The starting design was a minibinder of 82 residues, directed against an ArsR family transcriptional regulator from Desulfovibrionaceae.

Target sequence: MAEKKGFDPDKLRTLIENGKTFSEIKDELDIAPATLKSHLLKLIQLDGKVYEIPEMGTRSFNPKVTKNGLKLSKQKVDALGFTEGKQVKIEKIADGEIKITQLD

Starting binder sequence: SEYYEAAEGEDDNAYYLSPLEDNTGYVLLPDGTIKKMTAKQAKEYMKEIIEEYADDDDPVYLMVKKDGEWHDYVYKAKDFLQ

The two are predicted to dock like this:
């Protein structure tokens, strides 16, 4: 930590303000991706404002099938246009593909 | 911690939570989304998100600042829900 501290808020801030991408900042600071994200949250708290780093988290962020099945949160269900209390029909389209339709 | 900062872990399914003493909270999700809310809301939101998206062993990074010093922790998602 102290000998590895690496949290250099001034350098990180400068790289963000110069429009560097996540990968460019990571490589320039020579730190792991998780460390960069942790330092970003520390910088946000230090400065009291939210910074955006281009191309951070470009991977899809999707629900996972677990040993307990597939769970969709209320927020996601609402965003998809389904109404609380209504029934749905589930149809298999193909292996690994389903269609869910709200019933009236 | 230094172990945490030196690790070469995958971060594409990692979750980041920073609940502050003034009851401000920040979360950073695998898709790069950063949300500001109250510290209590951030903790509850993280539990909800982990239940929907995380594998049992996905890392949850917790960063708190006490008396001007940062304290960093890592949990497995299954342990964070306890």
């Amino acid at each position: 930590m102290a000998e590895k501290k690496g949290f250099d808020p001034d350098k990180l801030r400068t790289l963000i303000e110069n429009g560097k991408t996540f990968s460019e900042i990571k490589d320039e600071l020579d730190i792991a991706p998780a460390t960069l994200k942790s330092h970003l949250l520390k910088l946000i708290q230090l400065d009291g404002k939210v910074y955006e780093i281009p191309e951070m988290g470009t991977r899809s962020f999707n629900p996972k099938v677990t040993k307990n099945g597939l769970k969709l949160s209320k927020q996601k269900v609402d965003a998809l246009g389904f109404t609380e209390g209504k029934q749905v029909k589930i149809e298999k389209i193909a292996d690994g593909e389903i269609k869910i339709t709200q019933l009236d | 911690s230094e172990y945490y900062e030196a690790a070469e872990g995958e971060d594409d399914n990692a979750y980041y939570l920073s609940p502050l003493e003034d009851n401000t909270g920040y979360v950073l999700l695998p898709d790069g989304t950063i949300k500001k809310m109250t510290a209590k809301q951030a903790k509850e939101y993280m539990k909800e998100i982990i239940e929907e998206y995380a594998d049992d062993d996905d890392p949850v990074y917790l960063m708190v600042k006490k008396d001007g010093e940062w304290h960093d922790y890592v949990y497995k998602a299954k342990d964070f829900l306890q």

The binder's strands lay against the target helix bearing Lys37, Leu41 and Gln45, while its second helix and neighboring loops met the target loop around Phe61. Acidic binder side chains formed salt bridges with target lysines and Arg59. All structures were computed, and effects on binding were inferred from those models rather than measured.

Each candidate added mutations to the template, the best binder design so far.

## Candidate 1

Mutating Asn13 to Lys, Leu20 to Met, Asp31 to Asn and Gly32 to Val gave a much poorer predicted binder. No reliable complex emerged. Gly32 had grazed target Met56 and Gly57, so valine may have crowded them, although no mutation was tested alone.

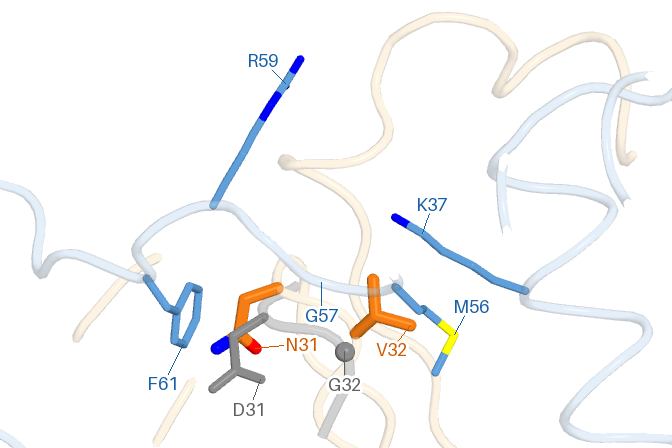
Asp31 to Asn and Gly32 to Val near target Met56, Gly57 and Phe61, with old side chains gray, new ones orange and target residues blue. The close-ups each come from a single predicted structure, whose polar contacts are dashed; some don't hold up in repeat predictions, and the text doesn't count them.

## Candidate 2

Tyr16 to Phe with Met63 to Gln left predicted binding essentially unchanged. Phe16 kept the packing on target Ala34 and Lys37 and added Ser38 and Leu41, suggesting that the hydroxyl was dispensable. Gln63 traded packing on target Lys42 for hydrogen bonding to Ser38. The template was retained.

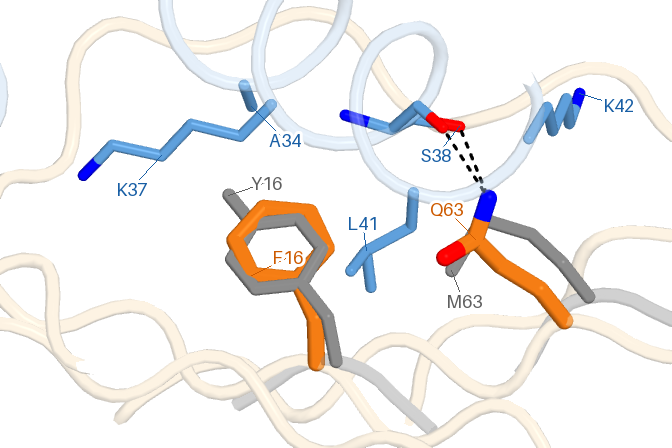
Tyr16 to Phe and Met63 to Gln beside target Ala34, Lys37, Ser38, Leu41 and Lys42.

## Candidate 3

The combination of Tyr4 to Leu, Pro30 to Ala, Gly32 to Arg and Glu48 to Met ranked far worse. Its placement was uncertain. Pro30 had rested on target Phe61, and the bulky Arg32 may have fitted poorly beside target Met56 and Gly57.

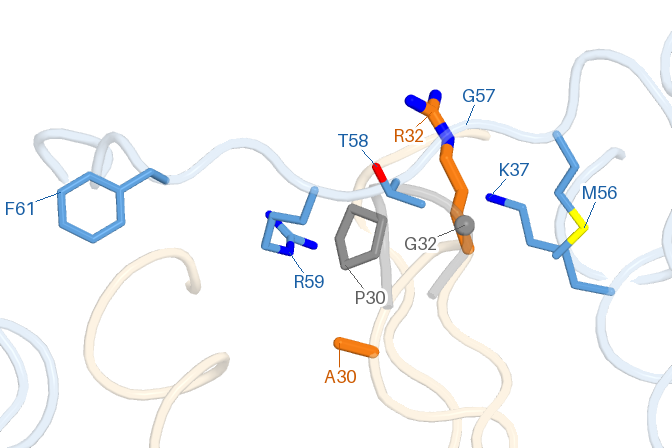
Gly32 to Arg and Pro30 to Ala near target Met56, Gly57 and Phe61.

## Candidate 4

With Glu2 to Asp, Glu8 to Arg, Gly9 to Ser and Met63 to Gln, the design was much less likely to bind, by the model. It could not be placed reliably. Gln63 had been tolerated earlier, casting suspicion on the first-helix mutations, but those positions had made too little contact to explain the loss.

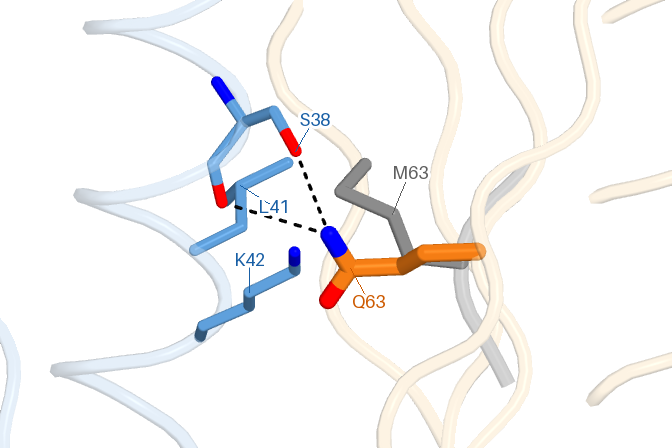
Met63 to Gln beside target Ser38, Leu41 and Lys42.

## Candidate 5

Predicted binding fell sharply with Glu8 to Lys, Pro30 to Ser, Ile49 to Leu and Trp70 to Phe. No dependable complex formed. Trp70 had covered target Lys42 and Gln45, and a smaller ring may have covered them less well.

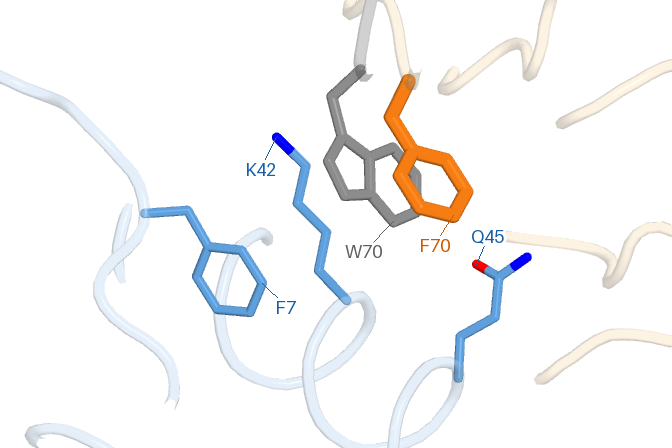
Trp70 to Phe near target Lys42 and Gln45.

## Candidate 6

Together, Tyr16 to Gln, Asp55 to Asn, Met63 to Trp and Asp72 to Ser were predicted to be very harmful. The binding arrangement became uncertain. The mutations removed the charges paired with target Lys64 and Lys42, took a ring from target Ala34 and Lys37, and added bulk beside target Ser38. Any of these could have contributed.

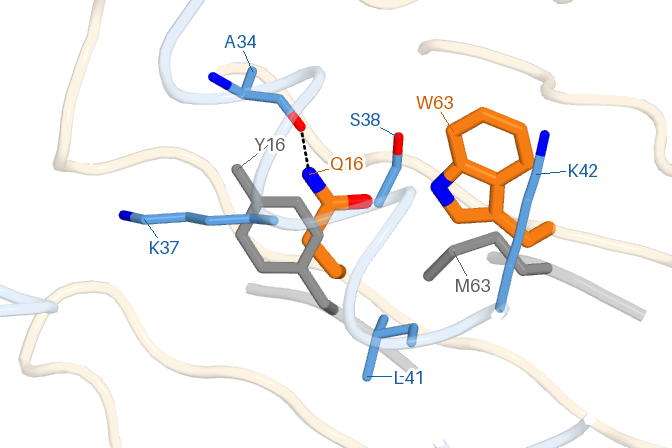
Tyr16 to Gln and Met63 to Trp near target Ala34, Lys37, Ser38 and Lys42.

## Candidate 7

Changing Glu8 to Lys, Leu28 to Phe, Glu51 to Asp and Glu52 to Asn ranked far worse. The model found no convincing placement. Shorter side chains may have fallen short of target Lys71, the salt-bridge partner of Glu51, and Ser73, which had hydrogen-bonded to Glu52. Phe28 may also have crowded target Lys37 and Leu41.

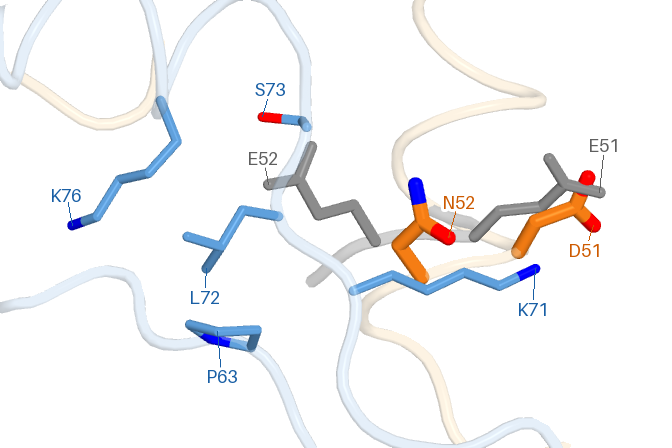
Glu52 to Asn and Glu51 to Asp near target Pro63, Lys71 and Ser73.

## Candidate 8

Tyr16 to Phe, Pro19 to Ile, Gly25 to Ala and Met63 to Gln improved predicted binding. Phe16 stayed on target Ala34 and Lys37, while Gln63 hydrogen-bonded to the backbone of target Ser38. Because that pair had been neutral alone, the gain probably required Ile19, Ala25 or both.

These only brushed target Gln45, but the backbone of binder Thr24 gained a hydrogen bond to it. Proline and glycine often disfavor regular strands, so replacing them may have steadied this region. Binder Tyr53 lost its packing on target Lys76. This candidate became the template.

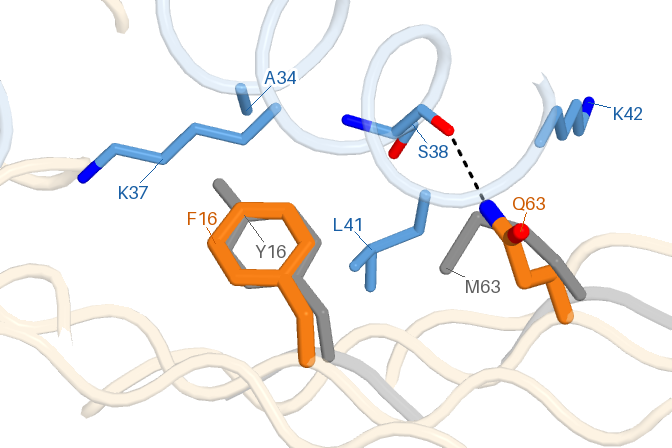
Tyr16 to Phe and Met63 to Gln beside target Ala34, Lys37, Ser38 and Lys42.

## Candidate 9

A much poorer predicted binder resulted from Leu20 to Lys, Tyr26 to Glu, Glu48 to Gln and Asp58 to Arg. Its position was unresolved. Glu26 put a charge where a ring had covered target Ile44, Gln45 and Val50, and Arg58 reversed the charge paired with target Lys64. Both were plausible liabilities.

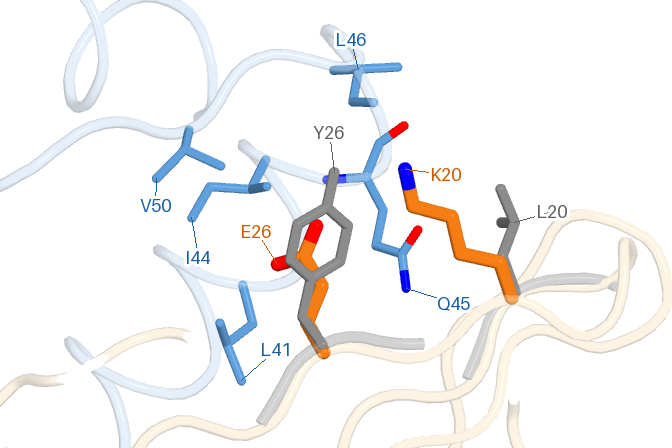
Tyr26 to Glu and Leu20 to Lys, laid onto the template's pose near target Ile44, Gln45 and Val50.

## Candidate 10

Ile19 to Leu with Glu51 to Val greatly reduced predicted binding. No trustworthy complex remained. Glu51 had lain against target Lys71, whose charge valine cannot complement. Leucine also favors strands less than isoleucine does, so either mutation could have mattered.

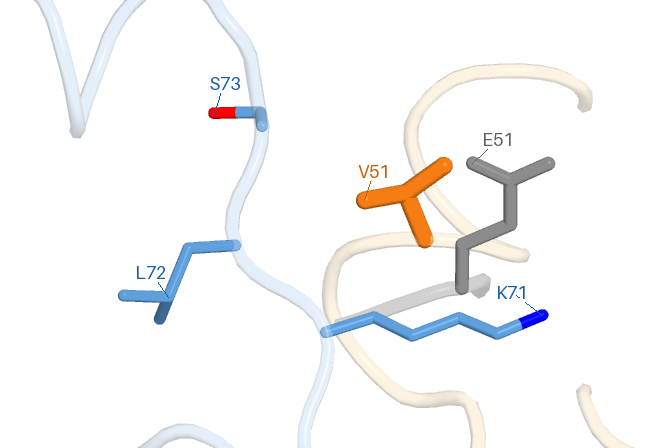
Glu51 to Val, laid onto the template's pose near target Lys71, Leu72 and Ser73.

## Candidate 11

Leu20 to Asn with Ile50 to Val made the design more likely to bind, by the model. Leucine had merely packed on target Gln45, whereas asparagine also hydrogen-bonded to it, one amide pairing with another. Position 50 made no lasting contact before or after, so Asn20 was the likelier cause, although it was not isolated. Binder Asp11 lost its packing on target Ala34. This candidate became the template.

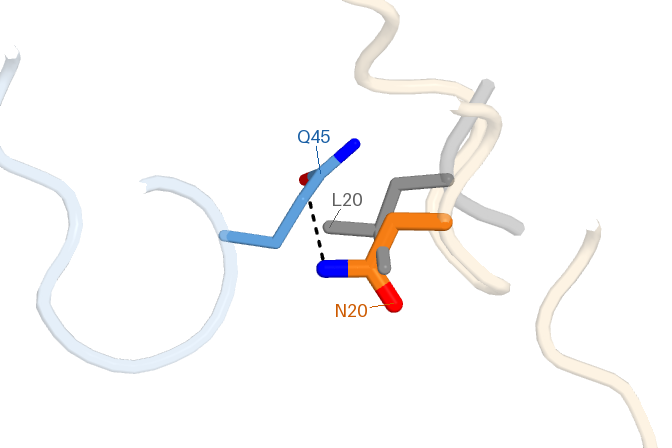
Leu20 to Asn beside target Gln45.

## Candidate 12

The set Asp12 to Glu, Ala25 to Val, Tyr26 to Gln and Tyr53 to Phe ranked far worse. Glu12 preserved the salt bridge to target Arg59, and Val25 still grazed target Gln45. However, Gln26 lost target Val50, while Phe53 kept target Phe61 but lost Asn62, Pro63 and Lys76. Reduced coverage at the two tyrosine sites was the likeliest explanation.

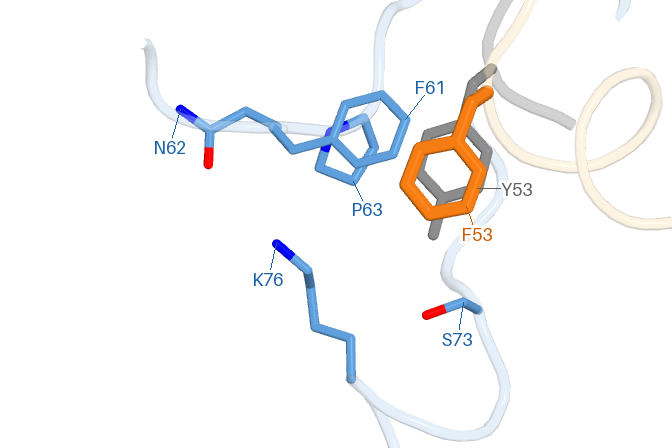
Tyr53 to Phe near target Phe61, Asn62, Pro63 and Lys76.

## Candidate 13

Glu8 to Tyr and Asp31 to Ser were predicted to be harmless. Position 8 stayed clear of the target, and Ser31 packed on target Phe61 as aspartate had, suggesting that this contact needed no charge. A new backbone hydrogen bond between binder Pro30 and target Thr58 brought no clear benefit, and the template stood.

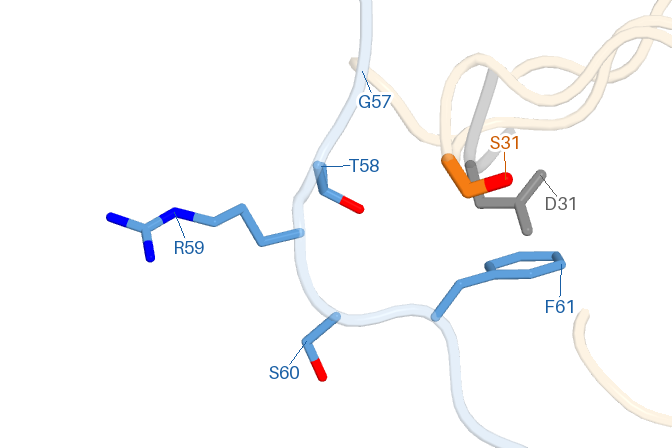
Asp31 to Ser near target Thr58, Arg59 and Phe61.

## Candidate 14

Predicted binding was greatly reduced by Ser18 to Ala, Tyr26 to Ile, Pro30 to Leu and Asp72 to Glu. Ala18 lost the side-chain hydrogen bond to target Gln45, and binder Thr24 lost its backbone bond there. Ile26 reached target Leu41 but left Val50, while Leu30 stayed on target Phe61. Glu72 exchanged the salt bridge with target Lys42 for a hydrogen bond to Ser38. These losses probably added up.

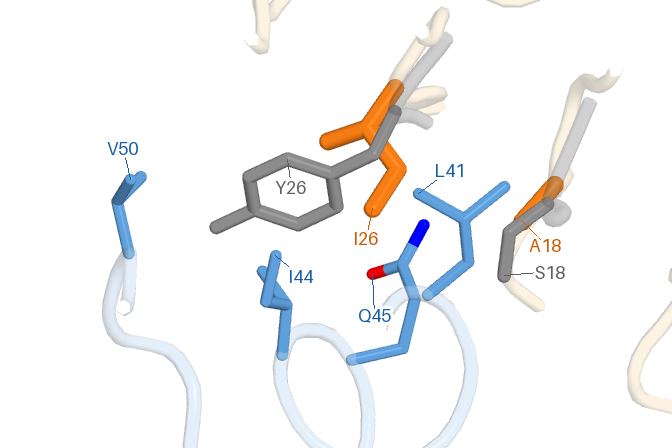
Tyr26 to Ile and Ser18 to Ala near target Leu41, Ile44, Gln45 and Val50.

## Candidate 15

Asn20 to Lys with Trp70 to Gln gave a poorer predicted binder. Lys20 hydrogen-bonded to the backbone of target Gln45 instead of its side chain, and Gln70 kept target Lys42 but no longer reached Gln45. Both may have loosened the hold on that glutamine.

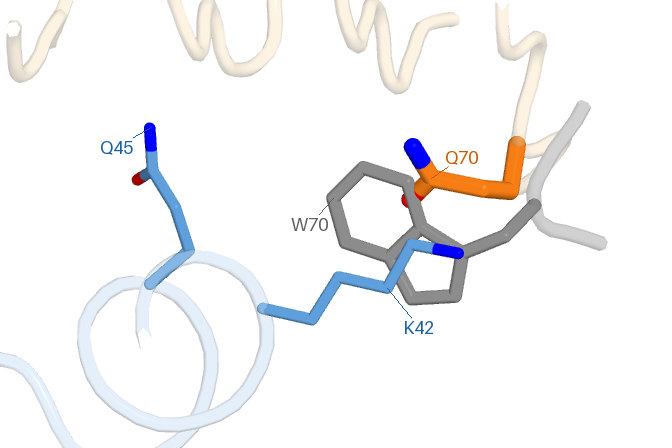
Trp70 to Gln near target Lys42 and Gln45.

## Candidate 16

Gln63 to Asn with Lys66 to Arg ranked worse. Asn63 still packed on target Lys42 but hydrogen-bonded to the side chain of target Ser38 rather than its backbone. Position 66 stayed out of contact, so the shorter amide was the more likely cause, though the contacts changed little.

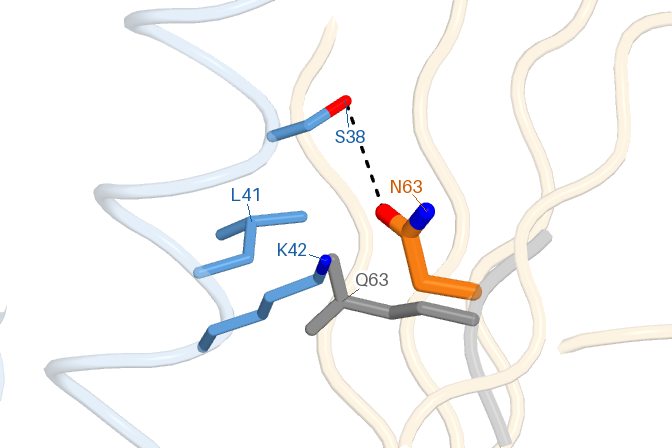
Gln63 to Asn beside target Ser38, Leu41 and Lys42.

## Candidate 17

Predicted binding was about the same after Thr24 to Ile and Pro30 to Gln. Ile24 kept the hydrogen bond to target Gln45, as expected for a bond made by the backbone. Gln30 packed on target Phe61 as proline had, although binder Tyr15 lost that contact. The template was kept.

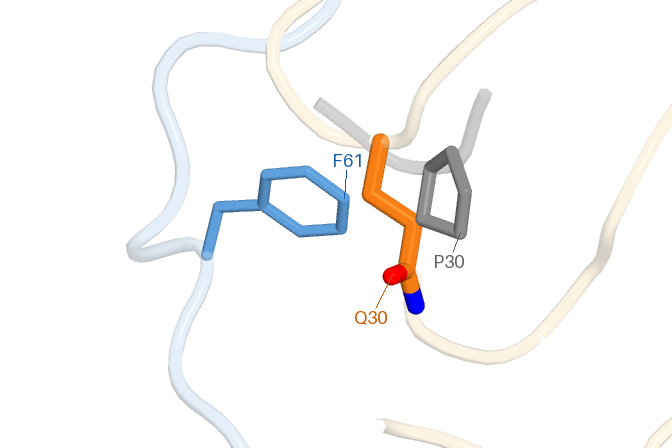
Pro30 to Gln beside target Phe61.

## What the predictions favored

Candidate 11 was the best design overall, with a confidently modelled interface and far better predicted binding than the start. It carried Phe16, Ile19, Asn20, Ala25, Val50 and Gln63.

Final binder sequence: SEYYEAAEGEDDNAYFLSINEDNTAYVLLPDGTIKKMTAKQAKEYMKEIVEEYADDDDPVYLQVKKDGEWHDYVYKAKDFLQ

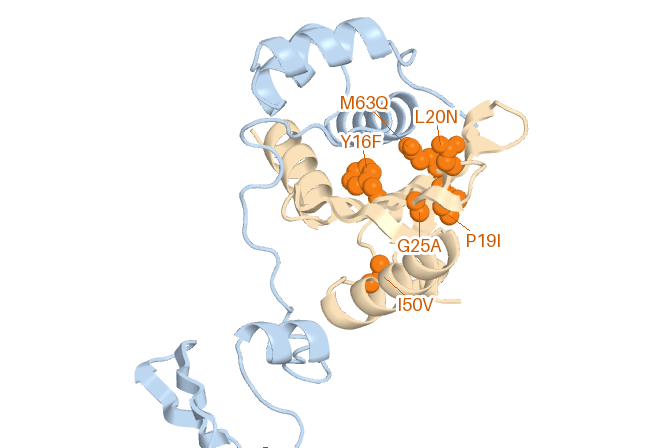
The final complex, with the target pale blue, the binder pale orange and side chains that differ from the start shown as orange spheres.

The predictions favored hydrogen-bonding partners around target Gln45, supplied by binder Ser18, Asn20 and the backbone at position 24, with strand-compatible residues at 19 and 25. They also favored broad aromatic cover: binder Phe16 on target Ala34 and Lys37, Tyr26 on Ile44 and Val50, Tyr53 on the Phe61 loop, and Trp70 on Lys42 and Gln45. Binder Leu28 packed on target Leu41, while Gln63 and Glu52 hydrogen-bonded to target Ser38 and Ser73, respectively. Acids at binder positions 12, 55, 58 and 72 complemented target Arg59, Lys64 and Lys42.

Binder positions 24, 30 and 31 accepted some substitution. The changes to avoid, inferred from candidates with several mutations each, were shrinking the rings at 26, 53 and 70, enlarging Gly32, shortening Gln63, and removing or reversing the acids facing target lysines.